Fitting a nanobody to DprA

How does a protein grip a surface that is partly oily and partly polar? This site on DprA, a DNA processing protein from an unclassified Methylobacterium, sets aromatic side chains beside a strand with backbone groups and charges to satisfy. The binder is a nanobody, whose binding loops are called CDR1, CDR2 and CDR3. All structures and outcomes here are computed, so real binding may differ.

Target sequence: MLARLKSAEPALRANGVASLYLFGSHARDEARDDSDIDVFVDPAPGVTFGFLPFMAAYEAIEAAVGARVDYGTRSGLHPVLRPTIERDAVRVF

Starting nanobody: DVQLVESGGGLVQPGGSLRLSCAASGRTDSILAMGWFRQAPGKEREFVVAIFNGGGTYDAVSLEGRFTISRDNAKNTVYLQINSLRPEDTAVYYCASAFWFRGGGLESEENFDYWGQGTLVTVSS

Backbone model:
Amino acid sequence: MLARLKSAEPALRANGVASLYLFGSHARDEARDDSDIDVFVDPAPGVTFGFLPFMAAYEAIEAAVGARVDYGTRSGLHPVLRPTIERDAVRVF
Amino acid sequence: DVQLVESGGGLVQPGGSLRLSCAASGRTDSILAMGWFRQAPGKEREFVVAIFNGGGTYDAVSLEGRFTISRDNAKNTVYLQINSLRPEDTAVYYCASAFWFRGGGLESEENFDYWGQGTLVTVSS
């Protein structure tokens, strides 16, 4: 999983992504083969991370993993869950 | 934890124009996108248009550009400008907000987390 996600790094950086994190069951090494893949990104400082770069980054991640991906930015994490998610997340790059 | 309140619906004549508003409150700083859906009587709810954080917009091809979304960031409010109204535009119009993207098409309801109660637009025949 991490190696597949890492392969998306050049495309993500080209779209203004500074970091990519894996979380949820895959980050805890508890995933089944049919588990959804949960990721979040941090945009680079000073970059407007609007519609086009957001969707381009999504498409690169989905292509790299070949499976359904739940995707957003760190600021989009639910506030109740964010401390747990951030603590358990695995930094891909 | 986000509330959306639509306003501006009403009765209009064919060929007229109308502007709907959607005021967002609560956890608004984290909103990824806001959009408009509509549901005509006896039909499934359909995507109209959305605006992303940072500016880009996306509209349904079938609506031929008659629907324009805009945003006032200072008020956390989006607007739907509806031009050249037709009787088939009669519907309840819903504002929706997205925080996360779960795959599928951009117009998919599964990507929108919070919904307003809707505002009725009636176009006289």

Numbering runs sequentially along each chain rather than by an antibody scheme. Each candidate makes one change to the parent, the best design so far, and replaces it only if predicted to do better.

The binder's Phe52, in CDR2, rests against the target's helical Phe51. Is isoleucine in place of Phe52 a gain, a loss or a wash? A predicted loss. The candidate finds no reliable pose, so its contacts are unknown. A branched side chain may be a poor substitute for a flat ring.

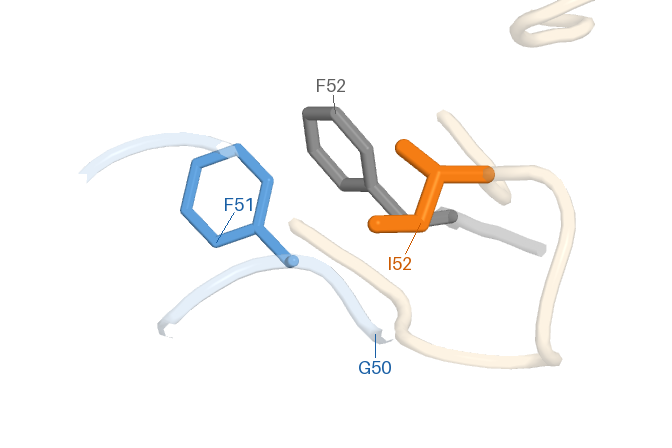
Isoleucine in place of Phe52 near target Gly50 and Phe51, with the old side chain gray, the new one orange and target residues blue. Throughout, dashed lines are the polar contacts of just the one model drawn; some don't hold up in repeat predictions, and the text doesn't count them.

In CDR3, the binder's Phe99 only grazes target Gly76. Does leucine in place of Phe99 reduce binding? No, predicted binding holds. Leucine settles against Gly76, and the binder's Asp1 and Arg27 gain contacts, while its Phe101 loses packing on target Tyr71. These shifts may cancel out.

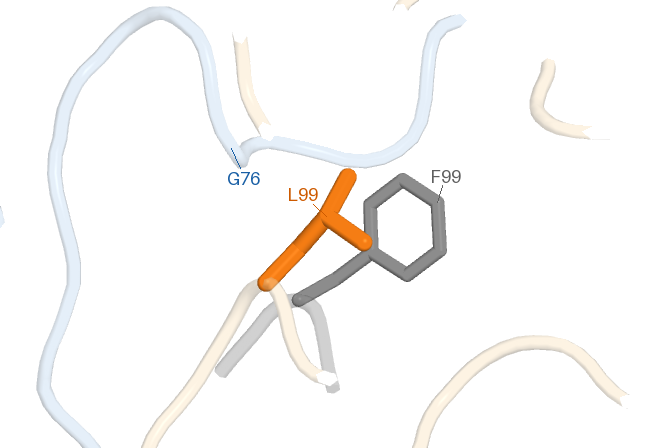
Leucine in place of Phe99, with target Gly76.

The binder's Leu32, in CDR1, lies against the target's helical Phe54. Would you expect asparagine in place of Leu32 to help engagement? No, it should hinder it severely. No dependable pose emerges. An amide is costly to pull out of water, and an aromatic face probably offers little in return.

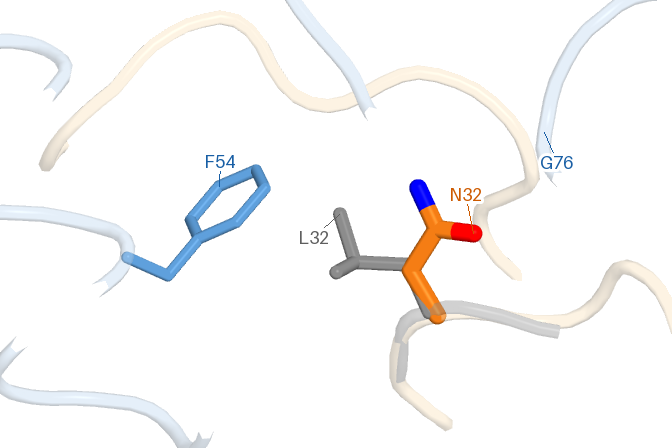
Asparagine in place of Leu32, laid onto the parent's pose, with target Phe54 and Gly76.

Gly103 in the binder's CDR3 brushes target Tyr58 and Val69. Does asparagine in place of Gly103 improve binding? No, predicted binding is worse, and the pose is uncertain. Glycine fits tight spaces and permits unusual backbone angles, either of which this loop may need.

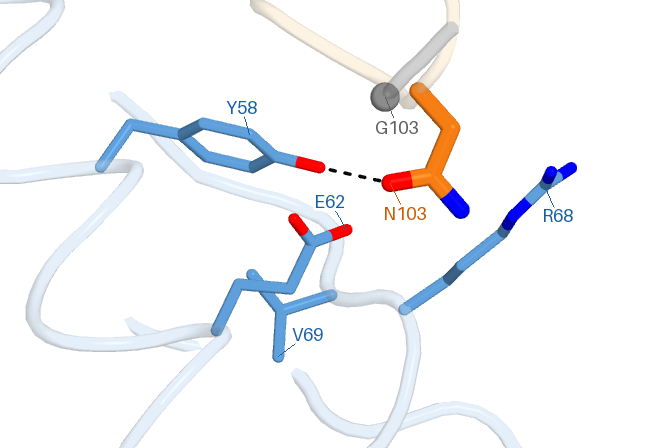
Asparagine in place of Gly103, with target Tyr58, Glu62, Arg68 and Val69.

The binder's Ser30, in CDR1, hydrogen bonds to the backbone of target Ser75. How does asparagine in place of Ser30 affect the bound state? Its computed stability is essentially unaltered. Asparagine also bonds to Ser75 and packs against it, although binder Phe101 loses packing on target Tyr71. Either small polar residue seems to serve.

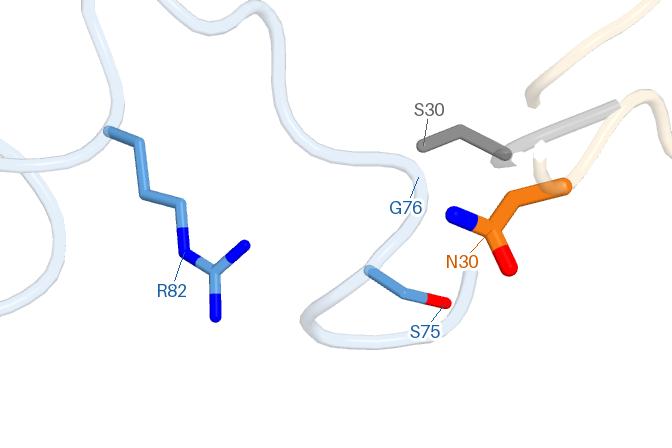
Asparagine in place of Ser30, with target Ser75, Gly76 and Arg82.

Arg102 in the binder's CDR3 skims target Arg68, Val69 and Asp70. How does histidine in place of Arg102 stack up against the parent? It comes out ahead in the prediction and becomes the new parent. His102 forms a backbone hydrogen bond with Arg68 and also bonds to Asp70. A shorter, mostly neutral side chain probably fits this strand better and avoids repelling Arg68.

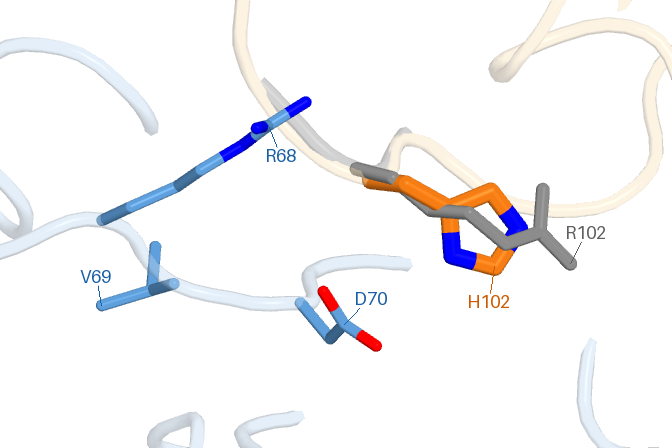
Histidine in place of Arg102, with target Arg68, Val69 and Asp70.

Nearby, the binder's Gly104 makes faint contact with target Tyr58 and Arg68. Is arginine in place of Gly104 a gain, a loss or a wash? A predicted wash. The arginine packs on Arg68 but brings like charges together. Binder His102 loses its bond to target Asp70, while binder Phe52 reaches target Phe54, so added packing may offset the costs.

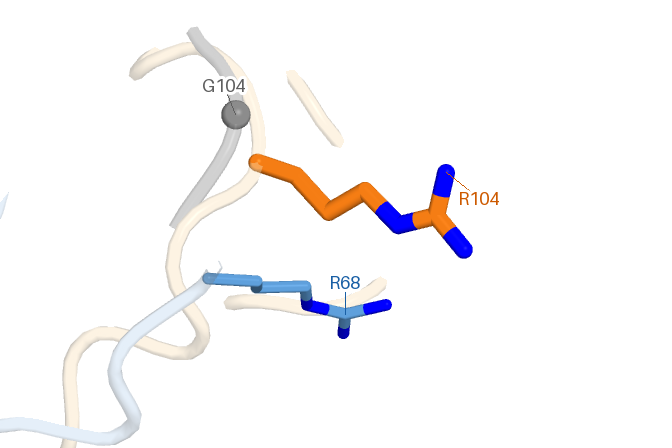
Arginine in place of Gly104, with target Arg68.

Ala98, early in the binder's CDR3, has no lasting contact with the target. Does leucine in place of Ala98 reduce binding? No, modelled binding stays about the same. Leucine makes no steady contact either. The binder's Phe52 gains target Phe54, and its Gly55 and Tyr58 engage target Phe51, but extra contacts alone do not guarantee a better design.

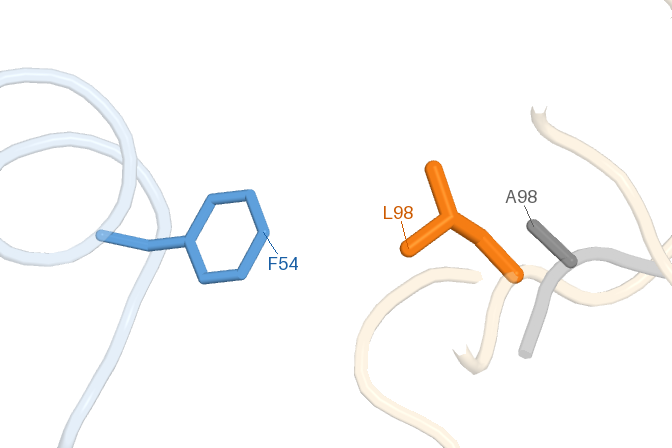
Leucine in place of Ala98, with target Phe54.

The binder's Leu106, in CDR3, packs against target Phe51 and Met55. Would you expect phenylalanine in place of Leu106 to help engagement? Yes, it should help, and this candidate becomes the parent. The ring keeps Phe51 but gives up Met55. Binder Gly55 gains a backbone-to-backbone hydrogen bond with Phe51, and binder Tyr58 packs on that residue too. Both contacts also appear with leucine at 98, without benefit, so the pairing of rings may be what matters.

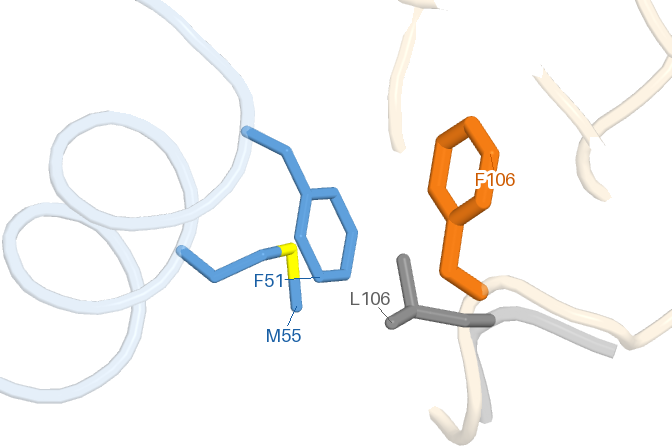
Phenylalanine in place of Leu106, with target Phe51 and Met55.

The binder's Phe52 now touches both target Phe51 and Phe54. Does tryptophan in place of Phe52 improve binding? No, it makes predicted binding worse. Tryptophan keeps both partners and adds target Gly50, but binder Gly55 loses its backbone bond to Phe51. The larger ring may nudge CDR2 out of position. Together with isoleucine, this suggests a space suited to phenylalanine's size and shape.

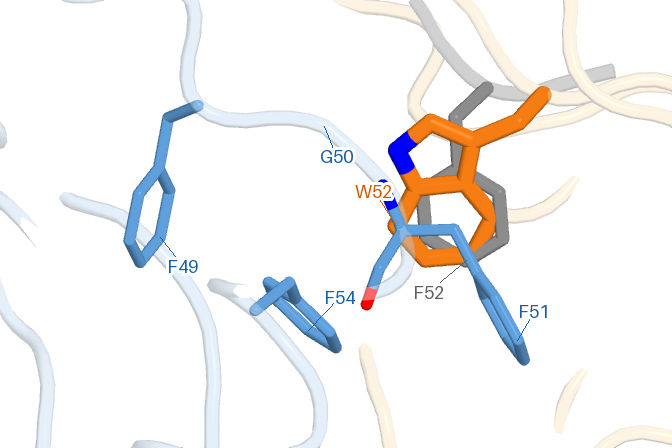
Tryptophan in place of Phe52, with target Phe49, Gly50, Phe51 and Phe54.

Phe101 in the binder's CDR3 nestles among target Phe54, Met55, Tyr58 and Tyr71, and their backbones join Phe101 to Tyr71 by a hydrogen bond. What does asparagine in place of Phe101 do to the bound state? It is predicted to destabilise it. Asparagine keeps these contacts except Met55, and binder Gly55 loses its bond to target Phe51. New contacts from binder Trp100, Gly104 and Phe106 do not compensate, probably because a small amide leaves the pocket underfilled.

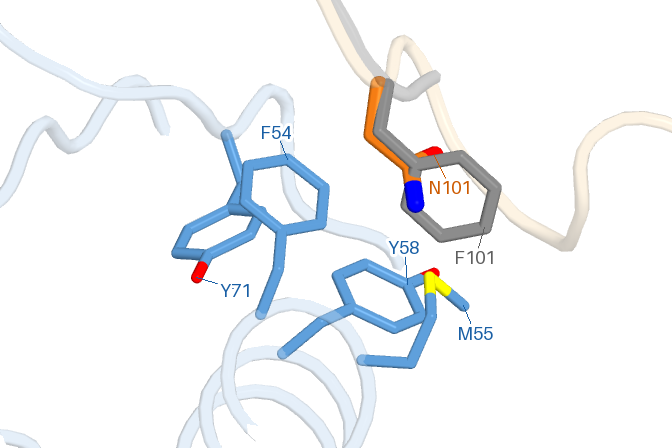
Asparagine in place of Phe101, with target Phe54, Met55, Tyr58 and Tyr71.

The binder's own Tyr58, in CDR2, leans on target Phe51. How does aspartate in place of Tyr58 compare with the parent? They are roughly level in the prediction. Aspartate still touches Phe51, which suggests a peripheral contact that needs no ring.

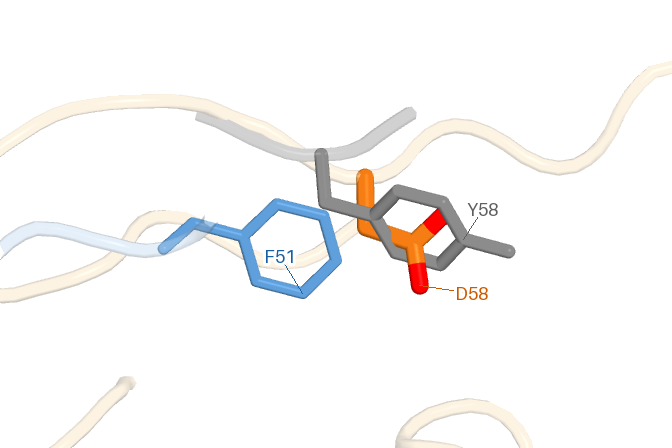
Aspartate in place of binder Tyr58, with target Phe51.

The binder's Gly103 lies lightly against target Tyr58 and Val69. Is valine in place of Gly103 a gain, a loss or a wash? A large predicted loss. Valine only grazes target Arg68, and binder His102 loses its bond to target Asp70. Polar and nonpolar replacements both fare poorly, so the loop probably needs glycine's smallness or flexibility.

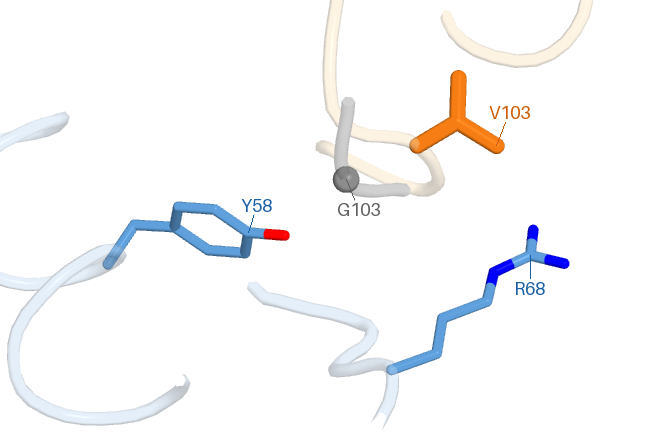
Valine in place of Gly103, with target Tyr58 and Arg68.

Gly54 in the binder's CDR2 hovers by the target loop of Thr48, Phe49 and Gly50. Does glutamate in place of Gly54 reduce binding? No, it increases predicted binding and is carried into the parent. Glu54 packs against Phe49, with no salt bridge seen. Its carbon stem may supply the contact while its charge stays in water.

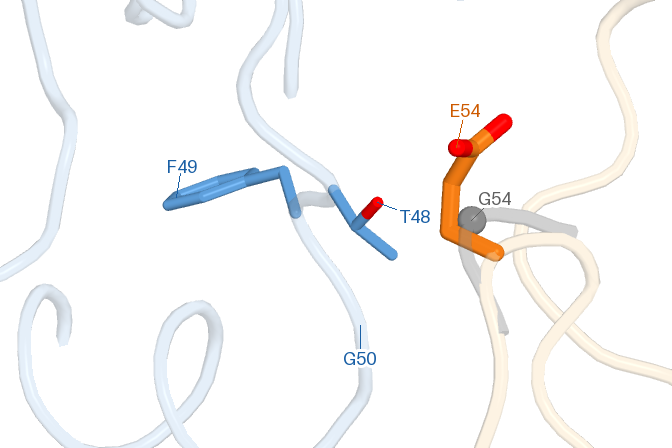
Glutamate in place of Gly54, with target Thr48, Phe49 and Gly50.

The binder's Trp100, in CDR3, spreads across target Phe23, Phe40, Asp70, Tyr71, Gly72, Gly76 and Leu77. Would you expect leucine in place of Trp100 to help engagement? No, it should hinder it greatly. Leucine merely brushes Tyr71, Gly72 and Gly76. The target's glycines probably leave a broad floor that tryptophan can cover and leucine cannot.

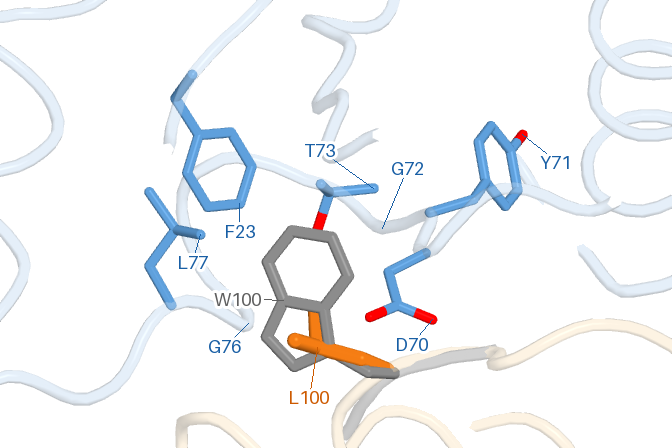
Leucine in place of Trp100, with target Phe23, Asp70, Tyr71, Gly72, Gly76 and Leu77.

The binder's Leu32 still rests on target Phe54. Does tyrosine in place of Leu32 improve binding? No, computed binding is worse. Tyrosine keeps that contact, but binder Trp100 slips away from target Phe40. Taken with asparagine, this suggests that the position wants a nonpolar side chain of moderate size.

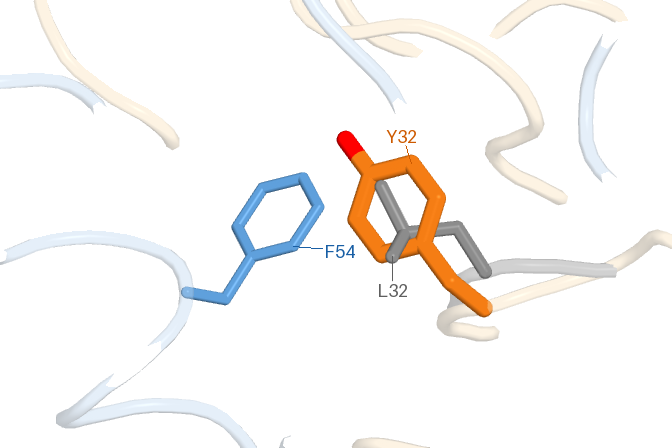
Tyrosine in place of Leu32, with target Phe54.

Tyr114, at the end of the binder's CDR3, makes no consistent target contact. How does phenylalanine in place of Tyr114 affect the bound state? It is predicted to be much the same. Phenylalanine also stays clear, so the missing hydroxyl presumably has no role at the interface.

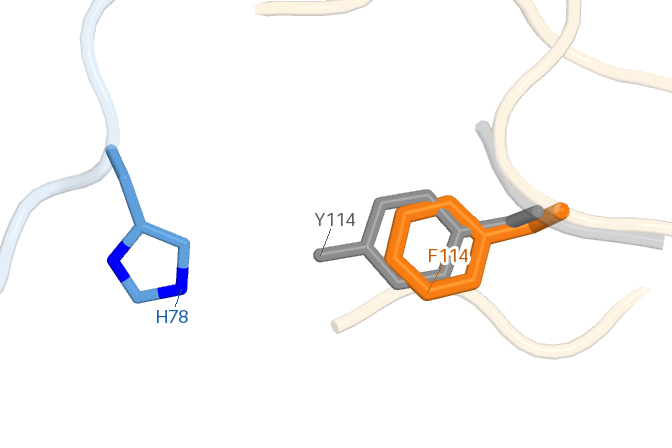
Phenylalanine in place of Tyr114, with target His78.

The binder's Thr57, in CDR2, just reaches target Phe51. How does phenylalanine in place of Thr57 measure up to the parent? It is about level in the prediction. The ring touches Phe51 only faintly, and binder Phe106 loses its packing there. The contacts do not explain why that loss is tolerated.

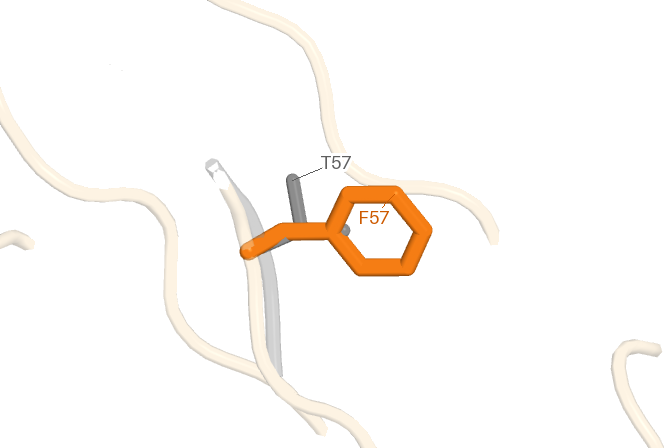
Phenylalanine in place of Thr57, with no target residue close enough to be drawn.

The binder's Phe101 remains among target Phe54, Met55, Tyr58 and Tyr71. Is valine in place of Phe101 a gain, a loss or a wash? A heavy predicted loss. Valine keeps the backbone bond to Tyr71 but, like asparagine, misses Met55. Binder Glu54 comes off target Phe49, and the bonds from binder Gly55 to target Phe51 and binder His102 to target Asp70 vanish. Being nonpolar is apparently not enough, and the ring's reach may steady both loops.

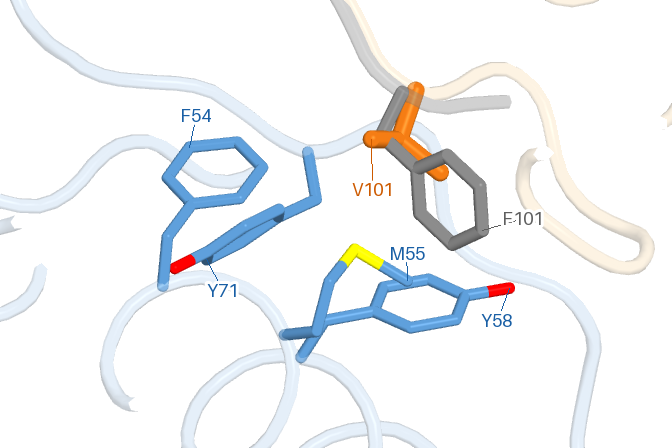
Valine in place of Phe101, with target Phe54, Met55, Tyr58 and Tyr71.

The best design carries glutamate in place of Gly54, histidine in place of Arg102 and phenylalanine in place of Leu106. It is predicted to bind far better than the starting nanobody, with moderate confidence in the modelled interface.

Final nanobody: DVQLVESGGGLVQPGGSLRLSCAASGRTDSILAMGWFRQAPGKEREFVVAIFNEGGTYDAVSLEGRFTISRDNAKNTVYLQINSLRPEDTAVYYCASAFWFHGGGFESEENFDYWGQGTLVTVSS

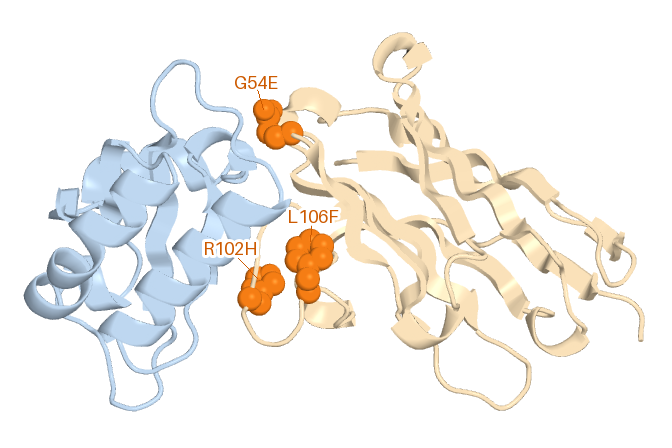
The whole final complex, with the target pale blue, the binder pale orange and the side chains that differ from the start as orange spheres.

What does this target want? The predictions favor large aromatic anchors in CDR3: Trp100 over the target surface around Gly72, and Phe101 between the target's helix and strand, its backbone bonded to target Tyr71. Around target Phe51 and Phe54, they favor phenylalanine at binder positions 52 and 106 and leucine at 32, with binder Glu54 reaching target Phe49.

On the polar side, they favor binder His102 beside target Arg68 and Asp70, followed by Gly103. In the final model, that glycine makes a backbone hydrogen bond with Arg68, and binder Glu110 forms a salt bridge with the same arginine, though its contribution is untested. Binder positions 30, 57, 58, 98, 99, 104 and 114 tolerate the changes tried. The predictions argue against shrinking the anchors, adding a side chain at 103, making 32 polar or bulky, and trading the ring at 52 for a branched chain or a larger ring.